# Designing a nanobody against a NifU family protein

The target is a NifU family protein from Erysipelotrichaceae, possibly a single domain of it.

Target sequence: MNEKKVEKVLDKIRPYIQRDGGDVTLDHLQDDIAYVRFHGACVGCMSLDATFYGGIRDLLLEELPQLRDVRIISDNMY

Starting nanobody, numbered sequentially rather than by an antibody scheme: QVQLQESGGGLVQAGGSLRLSCAASGSISNPLWMGWYRQAPGKQREFVAISIDDLLTYAGSVKGRFTISRDNAKNTVYLQMNSLEPEDTAVYYCNVYVNLRAYWGQGTQVTVSA

Computed backbone of the complex, before any changes:
């Protein structure tokens, strides 16, 4: 699995997340598992719920069938 | 606030087709996504389809049979459901994510008889 392919999919959602005061990045790719990190105001926002993170995970797995899994990392320190 | 109004559900025989509509109104500007989830009795709500701009994503169980589309001028998302099976029977919920919040419609019942 190629990090460039994961970033291409993330680029579709990143502007919307950035508009709302956050960011999303690919933290790393290991053993065909994509570790995706959310930053900024949306990380600690109680309005984000499991449906949002699940939707992002579902999106990535359907667009990138070579992935084994997608794991969401919240950057609650910064 | 955002209000969502679903329509288009109903009773149909296996192999048939239905088209669901969801009109969004209120304080809606450039939603991150518009999409569909469904929930059958006694089961967890499951993902069906999401549209993010021109990126369209489907659950494996409906890929090739269902098509999501949007009319941005009307803030409306559609789900064309073809080759319906009894296992597609569920309440279908419109889902919109905007302004860091998820909004849900009231649901529309789809029943597929054998």
């Amino acid at each position: 699995m190629n990090e460039k392919k994961v970033e291409k999919v993330l680029d579709k959602i990143r502007p919307y997340i950035q508009r709302d005061g956050g960011d999303v990045t690919l933290d790393h790719l290991q053993d065909d598992i994509a570790y995706v990190r959310f930053h900024g105001a949306c990380v600690g926002c109680m309005s984000l719920d499991a449906t949002f993170y699940g939707g992002i995970r579902d999106l990535l797995l359907e667009e990138l069938p070579q992935l084994r899994d997608v794991r969401i990392i919240s950057d609650n320190m910064y | 606030q955002v209000q969502l109004q679903e329509s288009g559900g109903g009773l149909v025989q296996a192999g048939g087709s239905l088209r669901l509509s969801c009109a969004a109104s209120g304080s809606i500007s450039n939603p991150l996504w518009m999409g569909w989830y469904r929930q059958a009795p006694g089961k967890q709500r499951e993902f069906v389809a999401i549209s993010i701009d021109d990126l369209l994503t489907y659950a494996g169980s409906v890929k090739g049979r269902f098509t999501i589309s949007r009319d941005n001028a009307k803030n409306t998302v559609y789900l064309q459901m073809n080759s319906l099976e009894p296992e597609d029977t569920a309440v279908y919920y419109c889902n919109v994510y905007v302004n860091l919040r998820a909004y849900w419609g009231q649901g529309t019942q789809v029943t597929v008889s054998a």

All structures and outcomes here are computed, not measured, with each edit's effect inferred from a model's assessment of the interface.

1. The first variant is A59V/L100Y, in CDR2 and CDR3. The model cannot place the starting nanobody reliably, so neither old residue has known contacts. The prediction stays about level, and the parent is kept. The variant has no reliable placement either, which leaves no contacts to interpret.

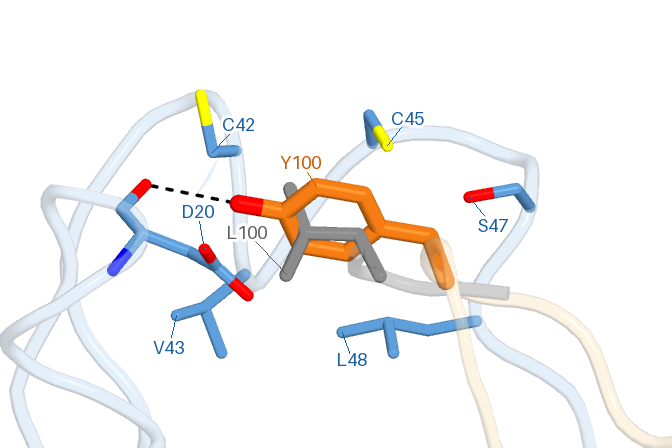
L100Y near target Asp20, Cys42 and Cys45, with the old side chain gray, the new one orange and target residues blue. Throughout, dashed lines are the polar contacts of just the one model drawn; the description keeps to bonds found in a majority of the models.

2. D53G/L56N edits two CDR2 residues of the same unplaced parent. This variant is far more likely to bind, by the model, and becomes the parent. The nanobody now settles on the target, with Gly53 grazing target Tyr16 and Asn56 grazing target Glu63. Such light contacts hardly explain the gain. Removing a charge or adding glycine's flexibility may let the loop fit, but the two edits cannot be separated.

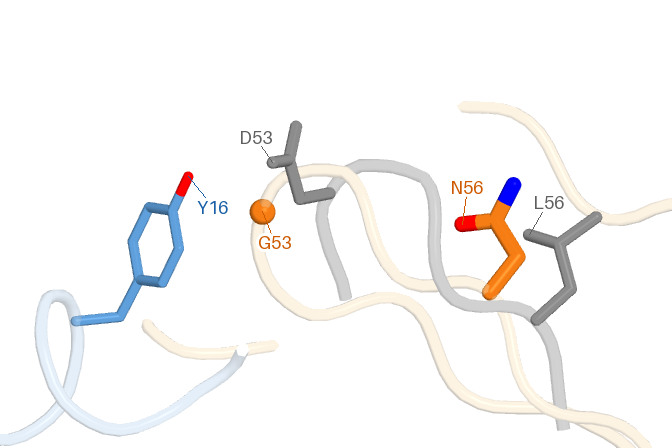
D53G/L56N, shown with target Tyr16.

3. Next comes N30R/L55T/L100M, with one edit in each CDR. Asn30 brushes target Arg19, Leu55 rests against target Lys12 and Leu59, and Leu100 lightly meets target Asp20 and Cys42. The variant comes out far behind in the prediction. Arg30 brings a positive charge close to target Arg19, Thr55 keeps only target Lys12, and Met100 just reaches target Cys45. Charge repulsion and reduced nonpolar contact are both plausible costs.

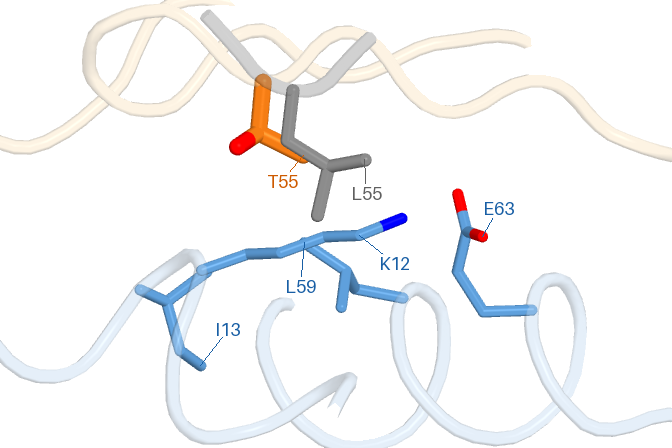
L55T, shown with target Lys12, Ile13, Leu59 and Glu63.

4. L100H/A102G edits CDR3, where Leu100 skims target Asp20 and Cys42 and Ala102 lies against target Thr51. The pair comes out ahead in the prediction and is carried forward. His100 sits more firmly against the same two residues, Gly102 lightly touches target Asp49 and Thr51, and framework Tyr37 gains packing with target Asp58. A polar ring probably suits the acidic neighbor better than leucine does, though the glycine may also help the loop settle.

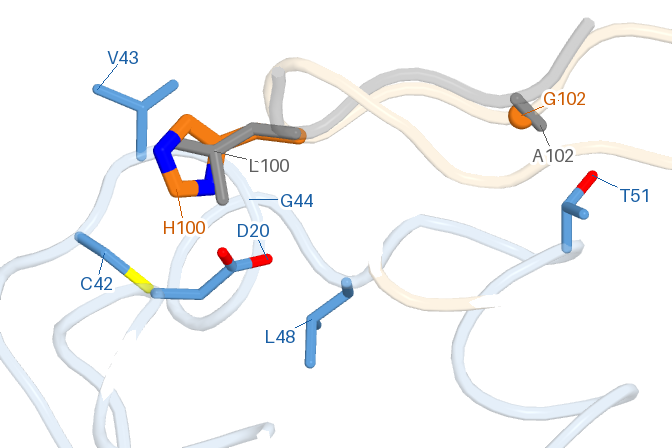
L100H/A102G, shown with target Asp20, Cys42 and Thr51.

5. In I52T/Y97L, the outgoing CDR2 residue, Ile52, nestles among target Ile13, Tyr16 and Leu59, while Tyr97 in CDR3 leans on target Phe52. By the model, the variant is far less likely to bind. Thr52 retains only target Tyr16, and binder Ile50 loses target Gly55. Leu97 contacts target Thr51 and Phe52, and His100 gains a hydrogen bond to the target's Asp20 backbone. These gains apparently cannot offset putting a smaller, polar residue on a hydrophobic patch.

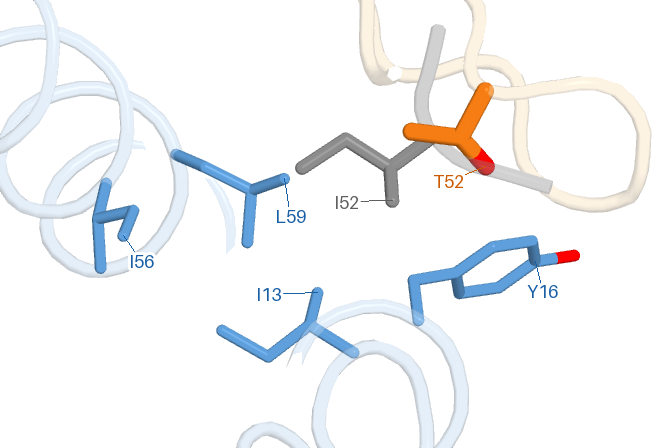
I52T, shown with target Ile13, Tyr16, Ile56 and Leu59.

6. G53W/Y97F replaces the glycine that grazes target Tyr16 and the tyrosine that meets target Phe52. The prediction puts this variant far behind the parent. Trp53 presses against target Tyr16, and Phe97 reaches target Met46, Asp49 and Phe52. However, binder Ile50 loses target Gly55 and Leu59, and binder Ile52 loses target Ile13. The bulky tryptophan may pry CDR2 off the hydrophobic patch, although the missing hydroxyl at 97 could also matter.

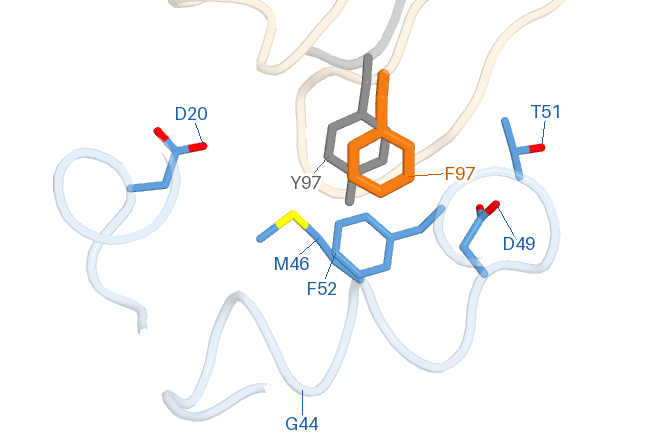
Y97F, shown with target Met46, Asp49 and Phe52.

7. I52Y/G53V/H100M changes three contacts: Ile52 with target Ile13, Tyr16 and Leu59, Gly53 faintly with target Tyr16, and His100 with target Asp20 and Cys42. Binding is far less likely, by the model, and the nanobody shifts position. Tyr52 keeps target Leu59 and hydrogen-bonds to the target's Gly55 backbone, Val53 meets target Tyr16, and Met100 contacts target Ile17, Asp20 and Leu48. Binder Lys63 gains a salt bridge with target Glu62, but Trp33 loses target Thr51 and Ile56, and Tyr37 loses its hydrogen bond to target Asp58. Extra bulk in CDR2 may force a poorer overall fit.

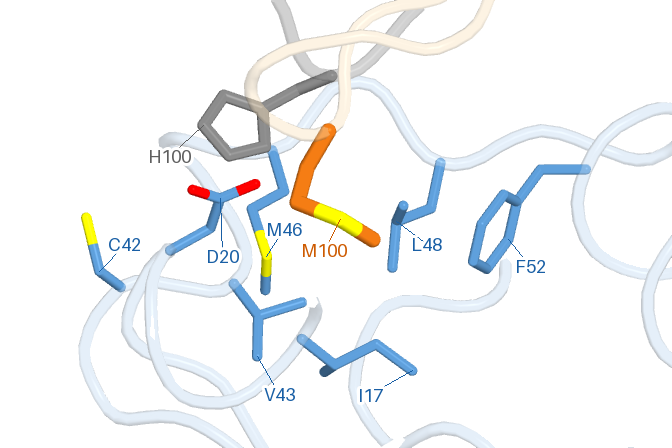
H100M, shown with target Ile17, Asp20, Cys42 and Leu48.

8. The next variant is W33F/I52L/N95T. Trp33 in CDR1 covers target Thr51, Phe52, Gly55 and Ile56, Ile52 sits against target Ile13, Tyr16 and Leu59, and Asn95 in CDR3 brushes target Thr51. This one is more likely to bind, by the model, and becomes the parent. Phe33 gives up only target Ile56, while Leu52 and Thr95 keep their predecessors' partners. Binder Leu55 gains target Glu63, and His100 hydrogen-bonds to the target's Asp20 backbone. Reshaping the hydrophobic side chains may allow closer seating, but no single edit can take the credit.

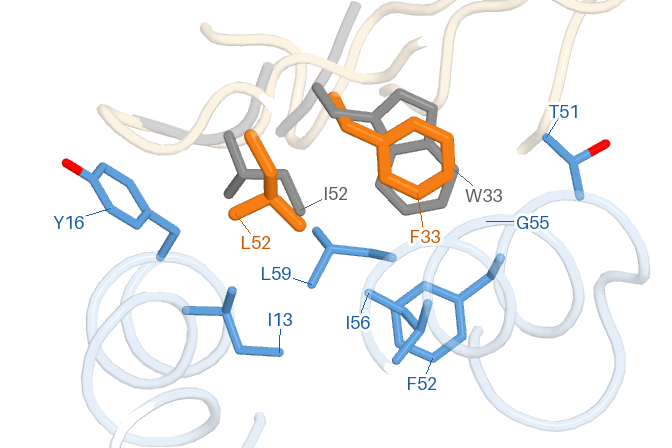
W33F/I52L, shown with target Ile13, Tyr16, Thr51, Phe52, Gly55 and Leu59.

9. N30Y/N99D replaces Asn30, whose backbone hydrogen-bonds to target Arg19, and Asn99 in CDR3, which has no lasting target partner. The prediction is essentially unchanged, so the parent stays. Neither new residue holds a consistent contact. The bond to target Arg19 therefore seems dispensable, and position 99 probably tolerates a charge because it lies outside the interface.

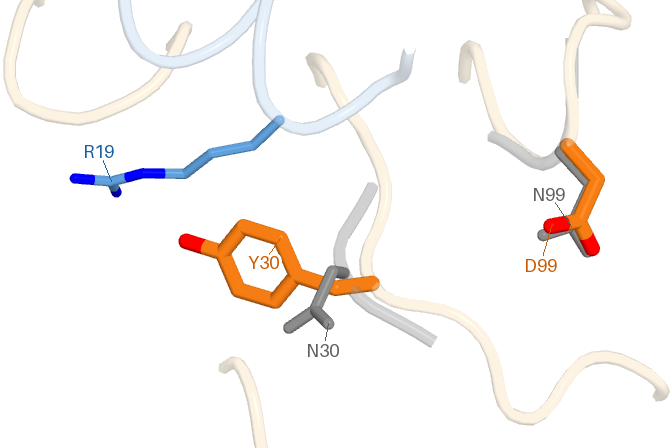
N30Y/N99D, shown with target Arg19.

10. F33H/T57Y involves Phe33, which lies over target Thr51, Phe52 and Gly55, and CDR2's Thr57, which contacts target Leu59, Glu62 and Glu63 and hydrogen-bonds to Glu63. The variant falls far behind in the prediction. His33 loses target Gly55, and Tyr57 loses both target Glu62 and the hydrogen bond. Binder Leu55 trades target Leu59 and Glu63 for Tyr16, while binder Leu32 loses target Ile17. Tyrosine is probably too long to replace threonine here, and histidine may be too polar for position 33.

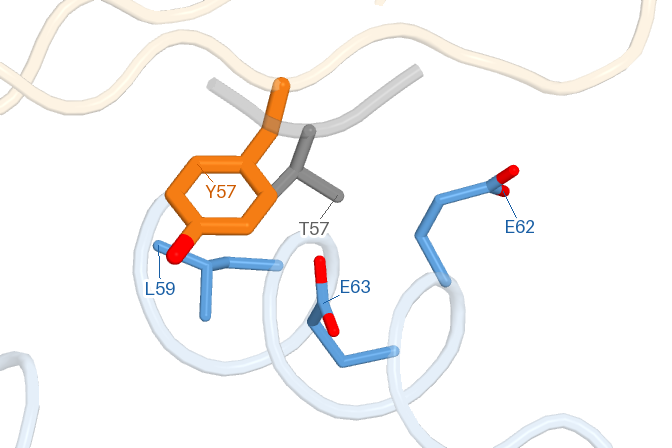
T57Y, shown with target Leu59, Glu62 and Glu63.

11. L52Y/Y97F exchanges the leucine against target Ile13, Tyr16 and Leu59 and the tyrosine against target Asp49 and Phe52. The model rates binding far less likely. Tyr52 trades target Tyr16 for Ile56, and Phe97 adds target Met46. The contacts alone do not explain so large a drop. Each edit has appeared in an earlier losing variant, so an oversized ring at 52 and a missing hydroxyl at 97 both remain suspects.

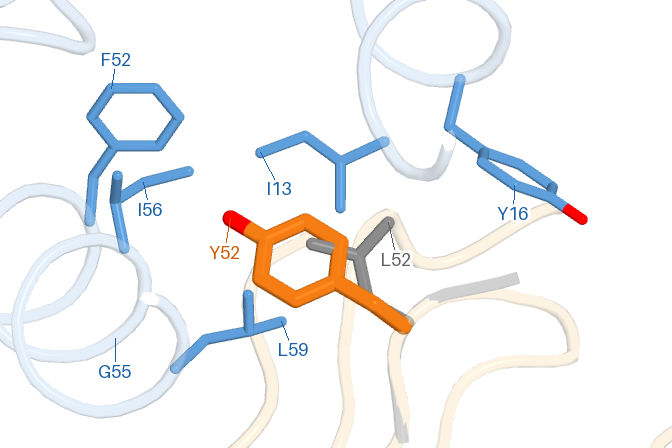
L52Y, shown with target Ile13, Tyr16, Ile56 and Leu59.

12. In N30Y/N56L/V98A, the parent's Asn30 has its backbone bond to target Arg19, Asn56 grazes target Glu63, and Val98 in CDR3 has no regular target contact. The variant comes out behind in the prediction. Tyr30 and Leu56 only skim target Arg19 and Glu63, respectively, Ala98 stays out of contact, and binder Leu55 loses target Glu63. Since N30Y is tolerated in variant 9, suspicion falls on the other two edits, which may act through loop shape.

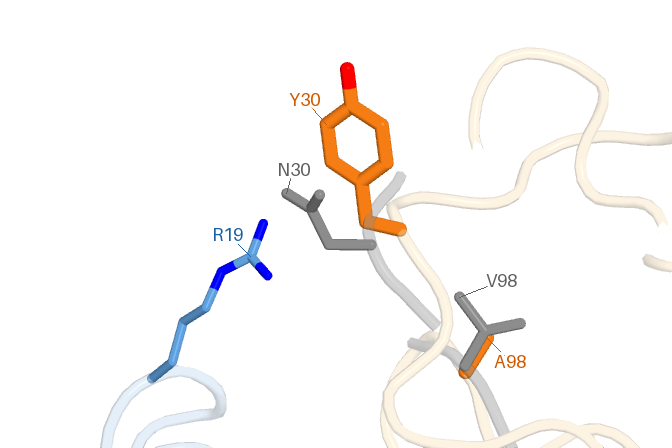
N30Y/V98A, shown with target Arg19.

13. F33Y/H100R alters the ring over target Thr51, Phe52 and Gly55, and the histidine that contacts target Cys42 and bonds to the target's Asp20 backbone. It is less likely to bind, by the model. Tyr33 gains a hydrogen bond to the target's Thr51 backbone but loses target Phe52, and binder Leu32 loses target Ile17. Arg100 keeps only target Cys42, forming no salt bridge with Asp20. Both parent residues seem to fit better than their longer replacements.

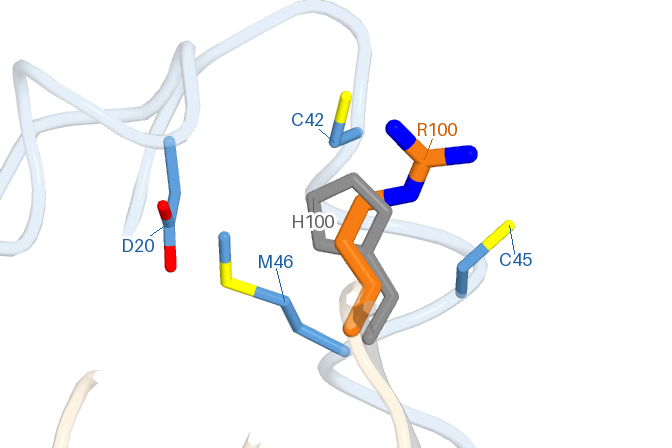
H100R, shown with target Asp20, Cys42, Cys45 and Met46.

14. Y97R/R101L edits CDR3, where Tyr97 rests on target Asp49 and Phe52 and Arg101 brushes target Asp49. In the prediction it trails the parent by a wide margin. Arg97 keeps target Phe52 and forms a salt bridge with target Asp20, which also gains contacts from binder residues 32, 99 and 100. Leu101 just reaches target Ser47. Meanwhile, Phe33 loses target Thr51 and Tyr37 loses target Asp58 entirely. The pull toward Asp20 may draw the nanobody away from more valuable contacts.

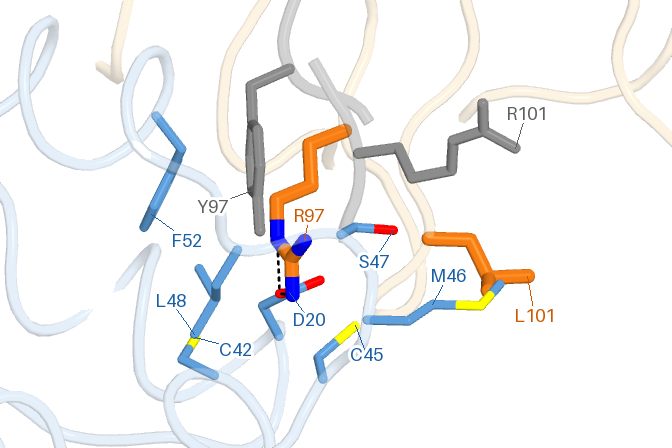
Y97R/R101L, shown with target Asp20, Ser47 and Phe52.

15. T57L/T95S replaces two threonines. Thr57 contacts target Leu59, Glu62 and Glu63, with a hydrogen bond to the last, while Thr95 only grazes target Thr51. The variant is far less likely to bind, by the model, which can no longer place it reliably. There are no new contacts to read. Leucine's side chain cannot hydrogen-bond to target Glu63, making T57L the likelier cause, though it is not tested alone.

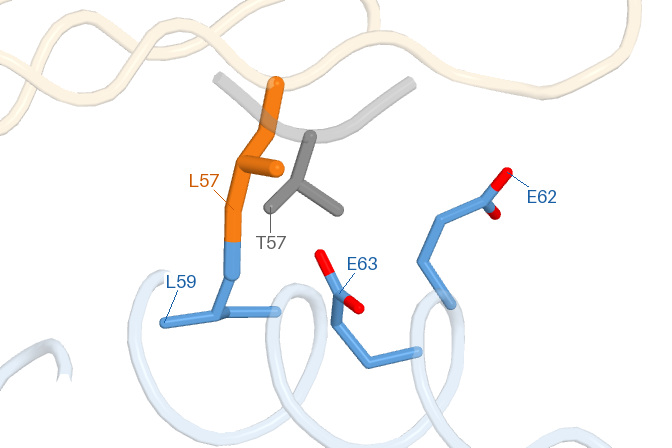
T57L, shown with target Leu59, Glu62 and Glu63.

16. L52F/G53R/T57S lies wholly in CDR2. Leu52 meets target Ile13, Tyr16 and Leu59, Gly53 skims target Tyr16, and Thr57 bonds to target Glu63 while contacting Leu59 and Glu62. The variant comes out far behind in the prediction. Phe52 of the binder adds target Ile56, and Arg53 lies against target Tyr16 but close to the like charge of target Arg19. Ser57 keeps the hydrogen bond and loses the packing. Crowding, repulsion and the loss of threonine's methyl group could each contribute.

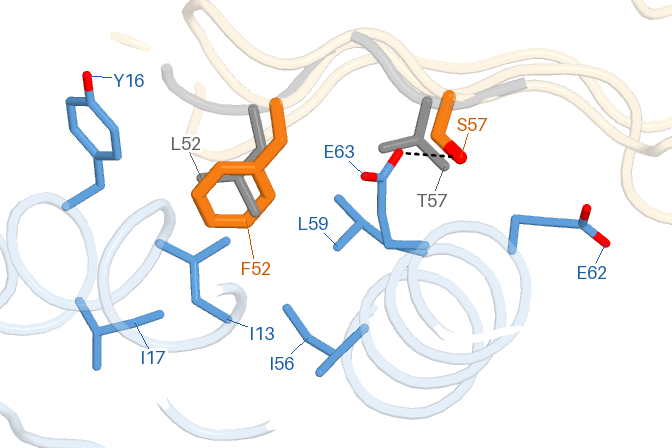
L52F/T57S, shown with target Ile13, Tyr16, Ile56, Leu59 and Glu63.

17. P31I/L55N replaces CDR1's Pro31, in light contact with target Arg19, and Leu55, which lies against target Lys12, Leu59 and Glu63. By the model, binding is about as likely as before, and the parent is retained. Ile31 has no persistent contact. Asn55 touches only target Lys12 but hydrogen-bonds to its backbone, perhaps making up for the lost packing. Position 55 apparently need not be hydrophobic.

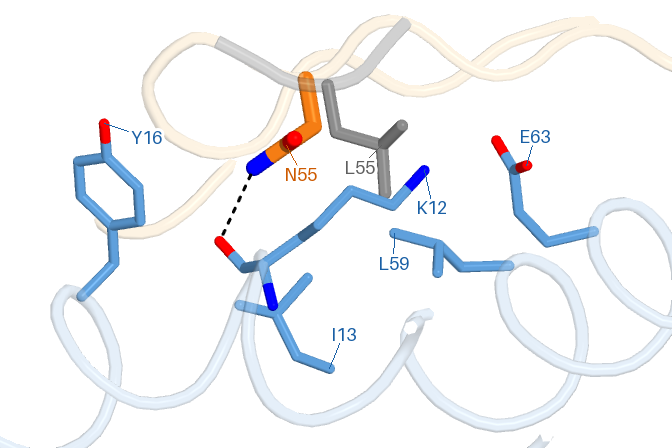
L55N, shown with target Lys12, Leu59 and Glu63.

18. L55Y/Y58R changes the same leucine, against target Lys12, Leu59 and Glu63, along with CDR2's Tyr58, which brushes target Glu62. The prediction places the variant behind the parent. Tyr55 keeps all three partners and adds target Ile13 and a hydrogen bond to target Glu63. Arg58 still only brushes target Glu62, and binder Leu32 trades target Ile17 for Asp20. The contacts offer no clear explanation, although the larger ring may displace the neighboring loop.

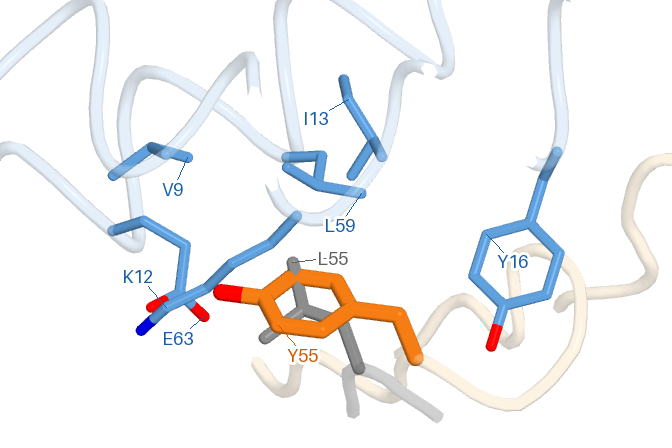
L55Y, shown with target Lys12, Ile13, Leu59 and Glu63.

The best design overall is variant 8, carrying W33F/I52L/D53G/L56N/N95T/L100H/A102G. It has a confidently predicted interface and is far more likely to bind than the starting nanobody, by the model.

Final sequence: QVQLQESGGGLVQAGGSLRLSCAASGSISNPLFMGWYRQAPGKQREFVAISLGDLNTYAGSVKGRFTISRDNAKNTVYLQMNSLEPEDTAVYYCTVYVNHRGYWGQGTQVTVSA

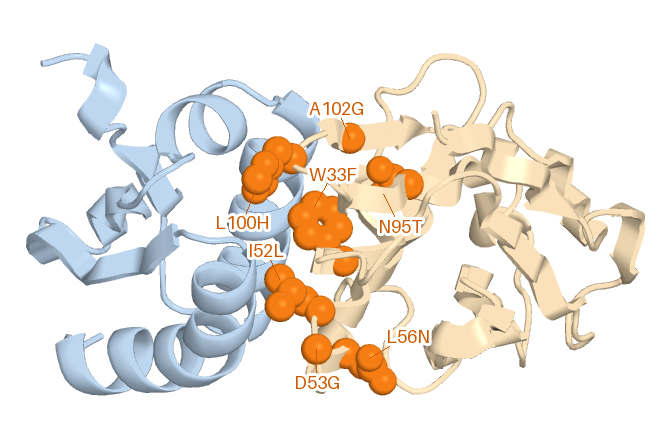
The final complex, with the target pale blue, the binder pale orange and side chains that differ from the start as orange spheres.

The predictions favor a binder that covers the target's hydrophobic helical surface with closely fitted side chains, although no edit was tested alone. Leucine or isoleucine at binder position 52 suits target Ile13, Tyr16 and Leu59, and phenylalanine at 33 suits target Thr51, Phe52 and Gly55. Binder Leu32, Ile50 and Tyr97 extend this cover, and every variant replacing Tyr97 falls far behind.

Around that core, the model favors precise polar contacts. Threonine at 57 supplies both packing and a hydrogen bond to target Glu63, and histidine at 100 reaches the target's Asp20 backbone and Cys42. The framework also contributes, with Tyr37 bonding to target Asp58, Trp104 to target Thr51, and the Gly60 backbone to target Glu62. Glycine is preferred at 53, while positions 30, 31, 55 and 99 tolerate some change.

The predictions argue against aromatic or small polar residues at 52, bulk at 53, replacing Thr57, and positive charge near target Arg19. An added hydrogen bond or salt bridge does not appear to pay when it comes at the expense of the existing packing.